Edits to a nanobody against a DUF4174 domain-containing protein

Target, from Alphaproteobacteria: MPDDPLGRYRWQSRILLLFAPNPDDPAIRQQLDLLRAESAGARERDLLVVLVVADSARTLDGGRIGARDALRARFAAPADRFRVVLVGKDGGAKLSSDQPIAAGRLFRTIDRMPMRRREMGGAQGE

Starting nanobody: QVQLQESGGGLVQPGGSLRLSCAASGSTSSIFVMGWYRQVPGKERELVATINSDGDTGFADSARGRFTISRGNAKNTVYLQMNNLKPEDTAVYYCWSTYFDGDYGGTWGQGTQVTVSS

Co-folded model of the target and the binder:
Amino acid sequence: MPDDPLGRYRWQSRILLLFAPNPDDPAIRQQLDLLRAESAGARERDLLVVLVVADSARTLDGGRIGARDALRARFAAPADRFRVVLVGKDGGAKLSSDQPIAAGRLFRTIDRMPMRRREMGGAQGE
Amino acid sequence: QVQLQESGGGLVQPGGSLRLSCAASGSTSSIFVMGWYRQVPGKERELVATINSDGDTGFADSARGRFTISRGNAKNTVYLQMNNLKPEDTAVYYCWSTYFDGDYGGTWGQGTQVTVSS
């Protein structure tokens, strides 16, 4: 199996990877503001945000992921601009953009995934 | 549903070069990233190089500077040019691709053997 810096999250979380050249990139703040406005929906979908910037990859609460260069290489992230990638619980890329993505678009994309449909059916107790 | 077919592997002396090809067929319009991983027996597959639909590239440290990755004319083929090969580069090389279709992450080719030995 490939060495996967996101492996601990496989089948547990969906990941929103924010790649940027600098931690001060305004697109990072813009993306985070969009998600903060819809935090309950993001939590319901097990969505974890990972910042991949100049010196590190970490979760929003500061937890180190490691392997920053491996993440940039795996997703062929541009060196000179913002890129956001939605990664499913299966570890596959589901959506990508050079601009921040509205929470509604992220949620609609997630809600079409087979794993998400099973979660919603299982949560109903059927 | 995309199928990936590798070619170009073989035996080469240290310092030599090889060019690997990966052709994608099927529903290729959803391809997000294509690239190469390699595997030494008993170890996990490791990233070598990737290229996205915009032409941005990514490389593992072991490949940076020695390998290049490019896309073919139809954009359904990627090439890995491997220069200054070392015995440590001996592995099975797998083409890999990811998609935007929402079911699962990527798909893998069958692999092609690269052996660097005198």

The site spanned the target's helix at Ala73 to Phe75, the following loop, strand residues Arg83 and Val85, and the stretch from Asp90 to Ser96. The binder's CDR1 and CDR3 packed against the strands, CDR2 faced the helix and loop, and framework residues reached the target's N-terminus. Numbering is sequential along each chain, with no antibody scheme. All structures and outcomes here were computed, and none was tested experimentally.

The starting nanobody served as the current lead. What D103E produced was much weaker predicted binding. Asp103, in the binder's CDR3, had packed on the target's Pro114, and with glutamate the model found no reliable pose. The edit only lengthened an acidic side chain, and the contacts did not explain so large an effect.

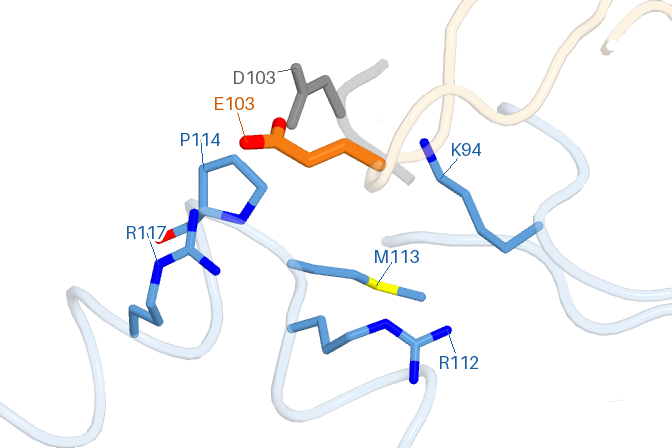
D103E laid onto the earlier pose near the target's Arg112, Pro114 and Arg117, with the old side chain gray, the new one orange and target residues blue. These views use one predicted model apiece and draw its polar contacts as dashes; the text follows the consensus of the predictions, so the two can differ.

The mutant combining F32G and G105R was predicted to reduce affinity sharply. The binder's Phe32, in CDR1, had rested on the target's Phe75, Val85, Ala93 and Ser96, while Gly105 in CDR3 only grazed the target's Asp90 and Gly92. No dependable complex emerged. Stripping out a hydrophobic side chain or forcing arginine into a glycine position could each have been responsible.

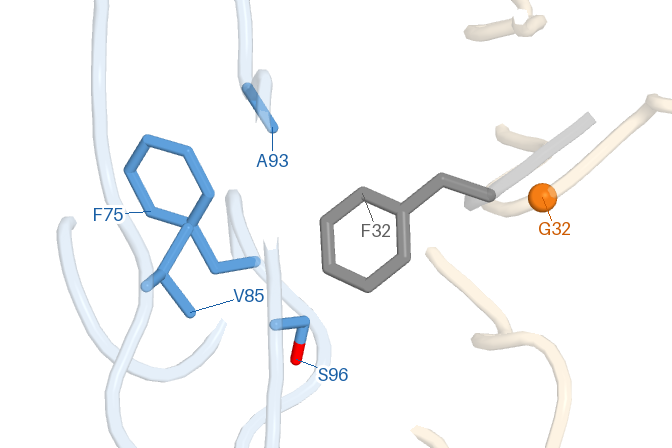
F32G laid onto the earlier pose, with the target's Phe75, Val85, Ala93 and Ser96.

G102T, in CDR3, disfavored binding in the model. Gly102 had only brushed the target's Lys94, and the threonine mutant could not be placed with confidence. A branched residue restricts the backbone more than glycine does, which may have mattered in this version of the loop.

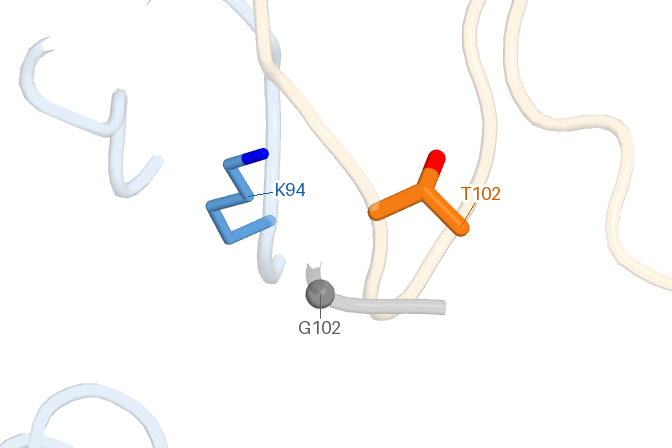
G102T laid onto the earlier pose beside the target's Lys94.

With F100E installed, the nanobody was expected to be a far inferior binder. Phe100, in CDR3, had lain along the target's Lys94, Leu95 and Ser96, and glutamate left the pose uncertain. A carboxylate is costly to shield from water and probably suited this packing position poorly, despite the neighboring lysine.

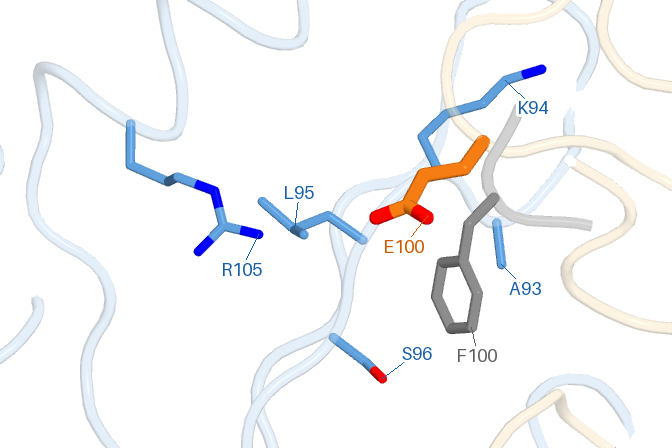
F100E with the target's Ala93, Lys94, Leu95, Ser96 and Arg105.

Relative to the current lead, F59L made a much poorer predicted binder. Phe59, in CDR2, had made only glancing contact with the target's Ala73, yet leucine gave no trustworthy pose. So faint a contact could not account for the loss.

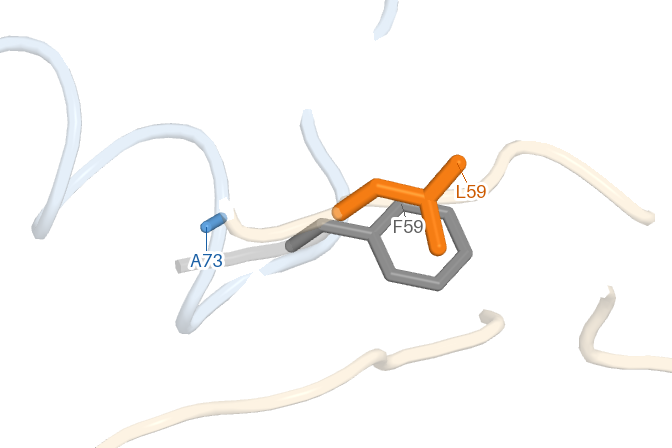
F59L beside the target's Ala73.

The mutant with N52V and Y104N was modelled to bind far more loosely. The binder's Asn52, in CDR2, had packed on the target's Ala76 and hydrogen-bonded to its backbone. Tyr104, in CDR3, had packed on the target's Asp90 and formed a backbone hydrogen bond with it. The mutant had no settled pose. Valine lacks a polar side chain and asparagine offers less packing surface than tyrosine, but the two effects could not be separated.

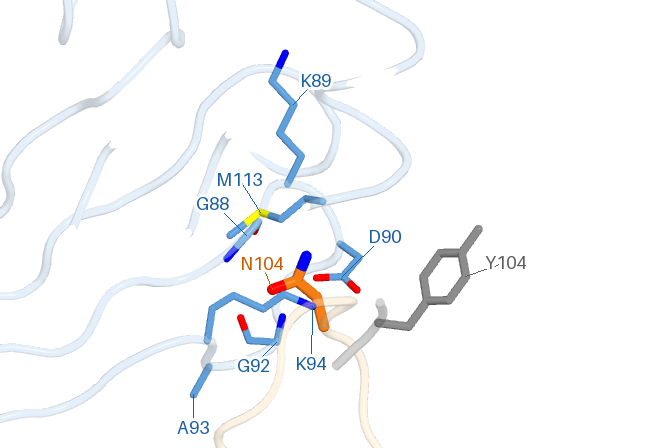
Y104N laid onto the earlier pose near the target's Asp90, Gly92, Lys94 and Met113.

F59Y yielded much weaker predicted binding. Tyrosine kept the ring that had skimmed the target's Ala73 and added only a hydroxyl, but the pose was again unreliable. With leucine also disfavored, Phe59 may have helped shape the binder itself, although the contacts could not show this.

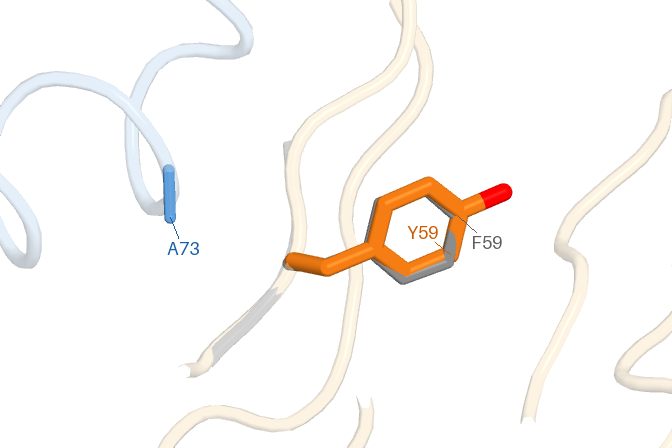
F59Y laid onto the earlier pose next to the target's Ala73.

T50G was an affinity-reducing edit in the prediction. Thr50, in CDR2, had hydrogen-bonded to the backbone of the target's Ala73, and the glycine mutant docked without confidence. Losing the hydroxyl plausibly removed an anchor on the helix.

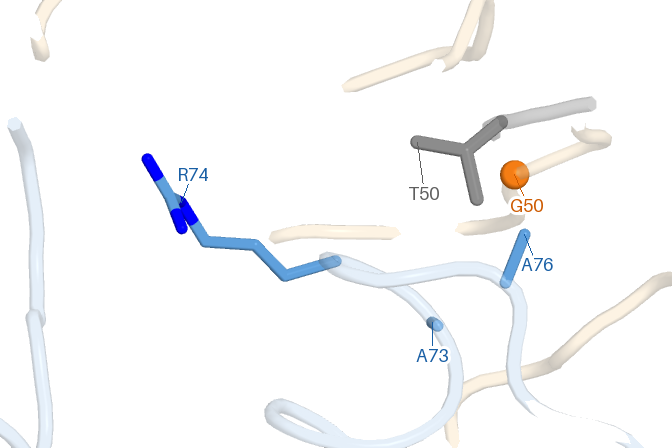
T50G with the target's Ala73, Arg74 and Ala76.

T50I strongly disfavored modelled binding. Isolate threonine's two features, branching and a hydroxyl, and isoleucine retains only the first while adding bulk. No convincing pose remained, suggesting that a hydrophobic group could not replace the hydrogen bond to the target's Ala73.

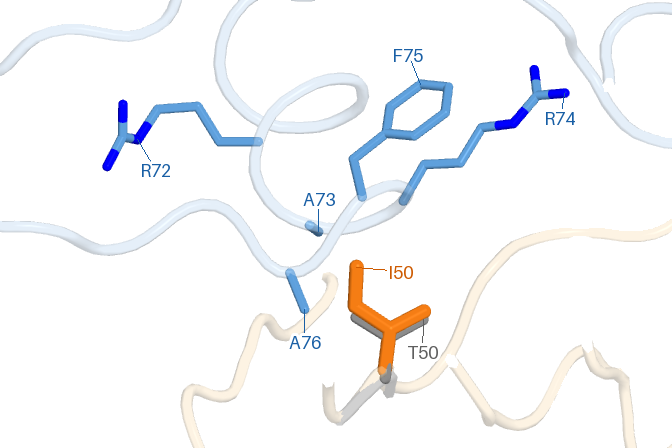
T50I laid onto the earlier pose beside the target's Arg72 to Ala76.

With T98D installed, the nanobody was predicted to be a far superior binder. Thr98, in CDR3, had made no consistent contact with the target, whereas aspartate formed a salt bridge with the target's Arg74. The binder's Phe100 also gained packing on the target's Ala93. The binder's Trp96 already lay against Arg74, so giving that arginine a charged partner probably secured the same patch. This mutant became the current lead.

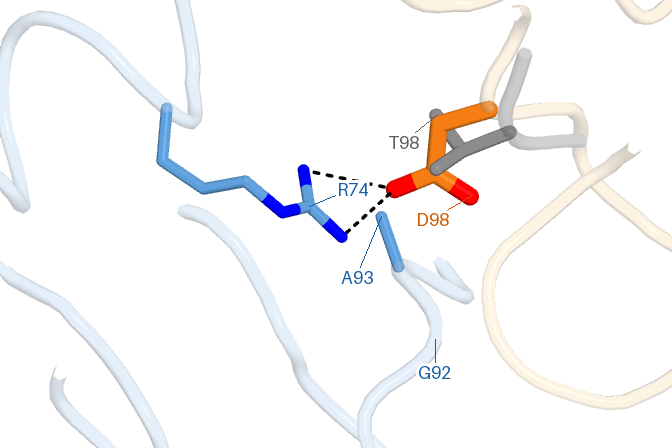
T98D with the target's Arg74, Gly92 and Ala93.

Relative to that lead, G102T and D103E together made a better predicted binder. Where Gly102 had brushed the target's Lys94, Thr102 formed a backbone hydrogen bond with it. Asp103 had only grazed the target's Asp90 in this background, while Glu103 packed on the target's Pro114. The binder's Tyr104 also recovered its backbone hydrogen bond to Asp90. Each edit alone had been unfavorable in the starting nanobody, so the gain may have depended on their pairing, on the binder's Asp98 steadying CDR3, or on both. The two edits were carried forward with T98D as the current lead.

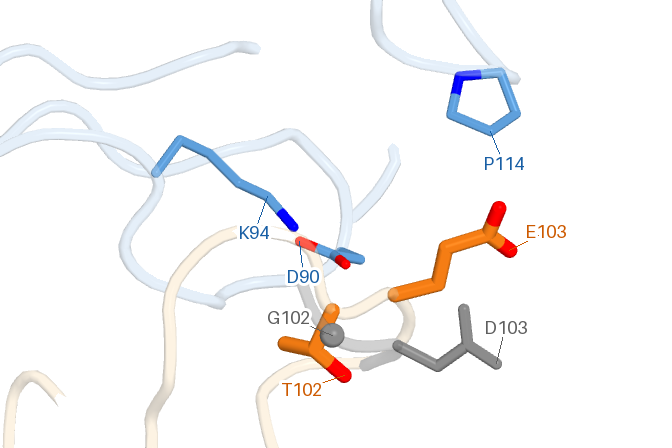
G102T and D103E with the target's Asp90, Lys94 and Pro114.

The D56L mutant was expected to bind much more loosely. Asp56, in CDR2, had packed on the target's Pro78 and formed a salt bridge with its Arg81. Leucine kept only the packing, and the pose shifted. The binder's Phe32, Val33 and Tyr37 lost the target's Val85, Phe75 and Pro2, respectively. New contacts, including a salt bridge from the binder's Glu103 to the target's Arg14, did not compensate. The charge at position 56 apparently helped hold the binder in register.

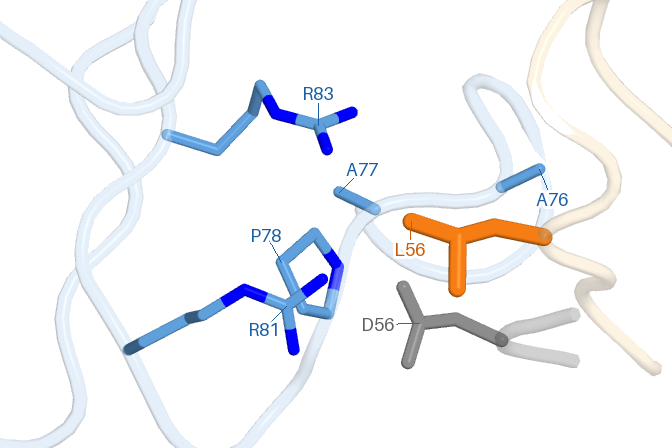
D56L with the target's Ala76, Pro78, Arg81 and Arg83.

What T50N produced was far weaker computed binding. Asparagine hydrogen-bonded to the backbone of the target's Arg74 instead of Ala73, and the binder moved. Its Phe32 left the target's Val85 and Ser96, its Val33 left Phe75, and its Asp98 came close to the like-charged Asp90 of the target. Polarity alone seemed insufficient without threonine's geometry.

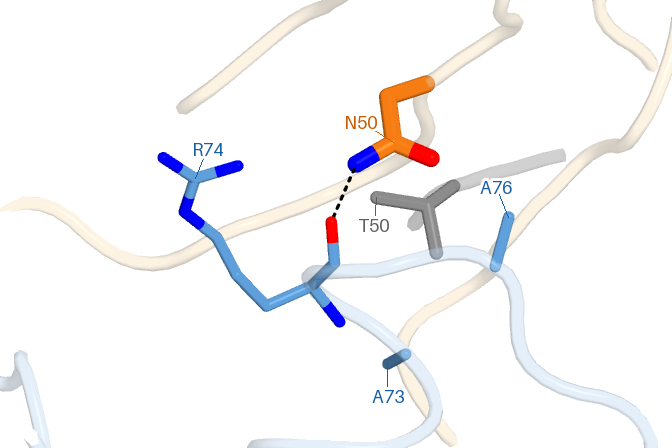
T50N with the target's Ala73, Arg74 and Ala76.

T50L was also predicted to cut affinity heavily. Leucine gave up the hydrogen bond to the target's Ala73 and found no stable contact in its place. The pose shifted, costing the binder's Phe32 and Val33 those same partners. Taken together, the substitutions at position 50 suggested a need for a compact side chain with a precisely placed hydroxyl.

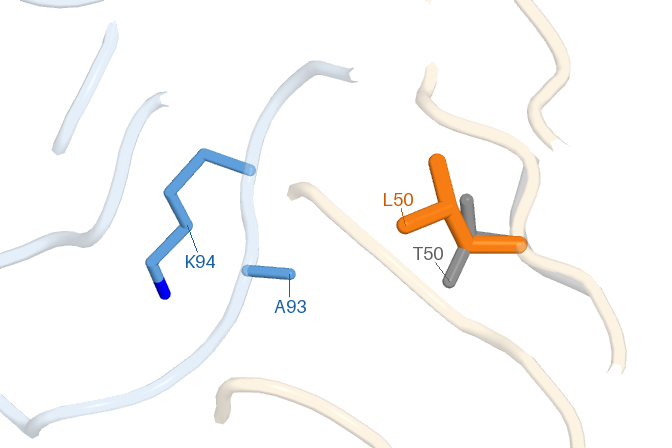
T50L, with the old binder laid onto the new pose and the target's Ala93 and Lys94 drawn.

D54L strongly disfavored predicted binding. Asp54, in CDR2, had formed salt bridges with the target's Arg81 and Arg83 while sitting near the target's own Asp98. Leucine made only marginal contact with these residues, and the binder's Tyr104 lost its packing on the target's Trp11. Pairing with the arginines appeared to be worth more than relief from the nearby negative charge.

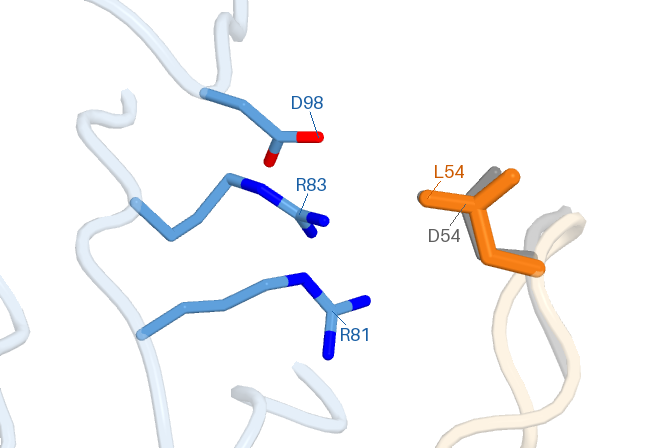
D54L with the target's Arg81, Arg83 and Asp98.

With F32V and F100S installed, the nanobody was expected to be a roughly equivalent binder. Phe32 had packed on the target's Val85, Ala93 and Ser96, while Val32 met Ala93 and Lys94. Phe100 had covered the target's Ala93 to Ser96, while Ser100 kept Lys94 and added a backbone hydrogen bond to the target's Arg112. The binder's Leu47 and Thr50 gained packing on the target's Arg74, and Thr50 bonded to the backbone of Ala76. Against this, the binder's Val33, Asp54 and Tyr104 lost the target's Phe75, Arg81 and Trp11, respectively. Gains and losses seemed to balance, so the rings were dispensable in this combination. The current lead was retained.

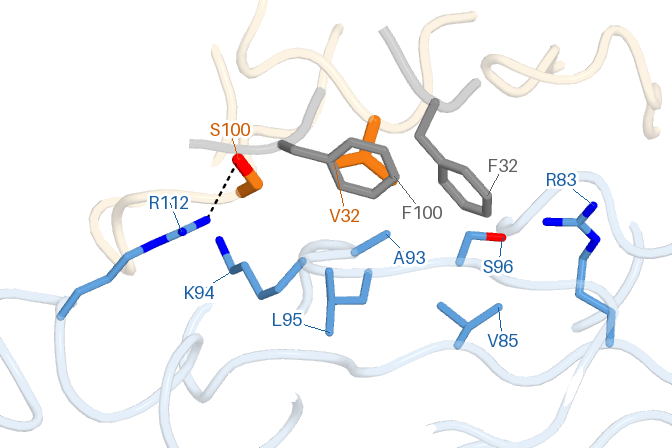
F32V and F100S with the target's Val85, Ala93 to Ser96 and Arg112.

The best design carried T98D, G102T and D103E. Its interface was modelled with confidence, and its predicted binding was far better than that of the starting nanobody.

Its sequence: QVQLQESGGGLVQPGGSLRLSCAASGSTSSIFVMGWYRQVPGKERELVATINSDGDTGFADSARGRFTISRGNAKNTVYLQMNNLKPEDTAVYYCWSDYFDTEYGGTWGQGTQVTVSS

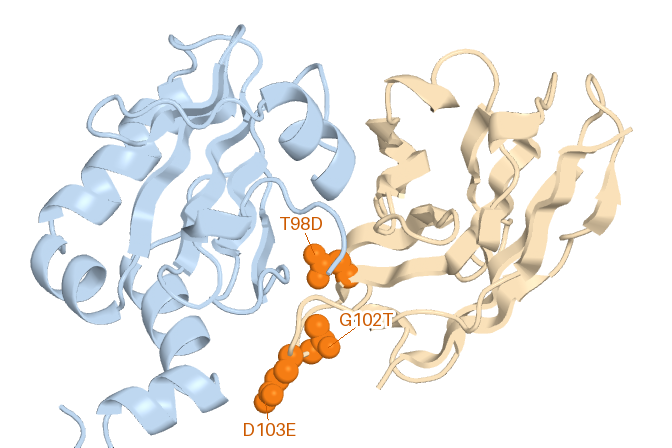
The whole final complex, with the target pale blue, the binder pale orange and side chains that differ from the start as orange spheres.

Overall, the predictions favored a binder that met the target's arginines with carboxylates: Asp98 for Arg74, Asp54 for Arg81 and Arg83, and Asp56 for Arg81. Leucine was a poor substitute at 54 or 56. They also favored keeping the binder's Thr50 against the backbone of the target's Ala73, where smaller, hydrophobic and amide replacements all fared worse, and leaving the binder's Phe59 alone. The binder's Asn52 and Tyr104 were best retained, though they were only tested together.

Along the target's Ala93 to Ser96, the predictions accepted uncharged side chains at binder positions 32 and 100, either both phenylalanines or valine with serine. They disfavored glutamate at 100, and glycine at 32 combined with arginine at 105. Thr102 and Glu103 were favored as a pair alongside the binder's Asp98, but neither was favored singly in the starting loop.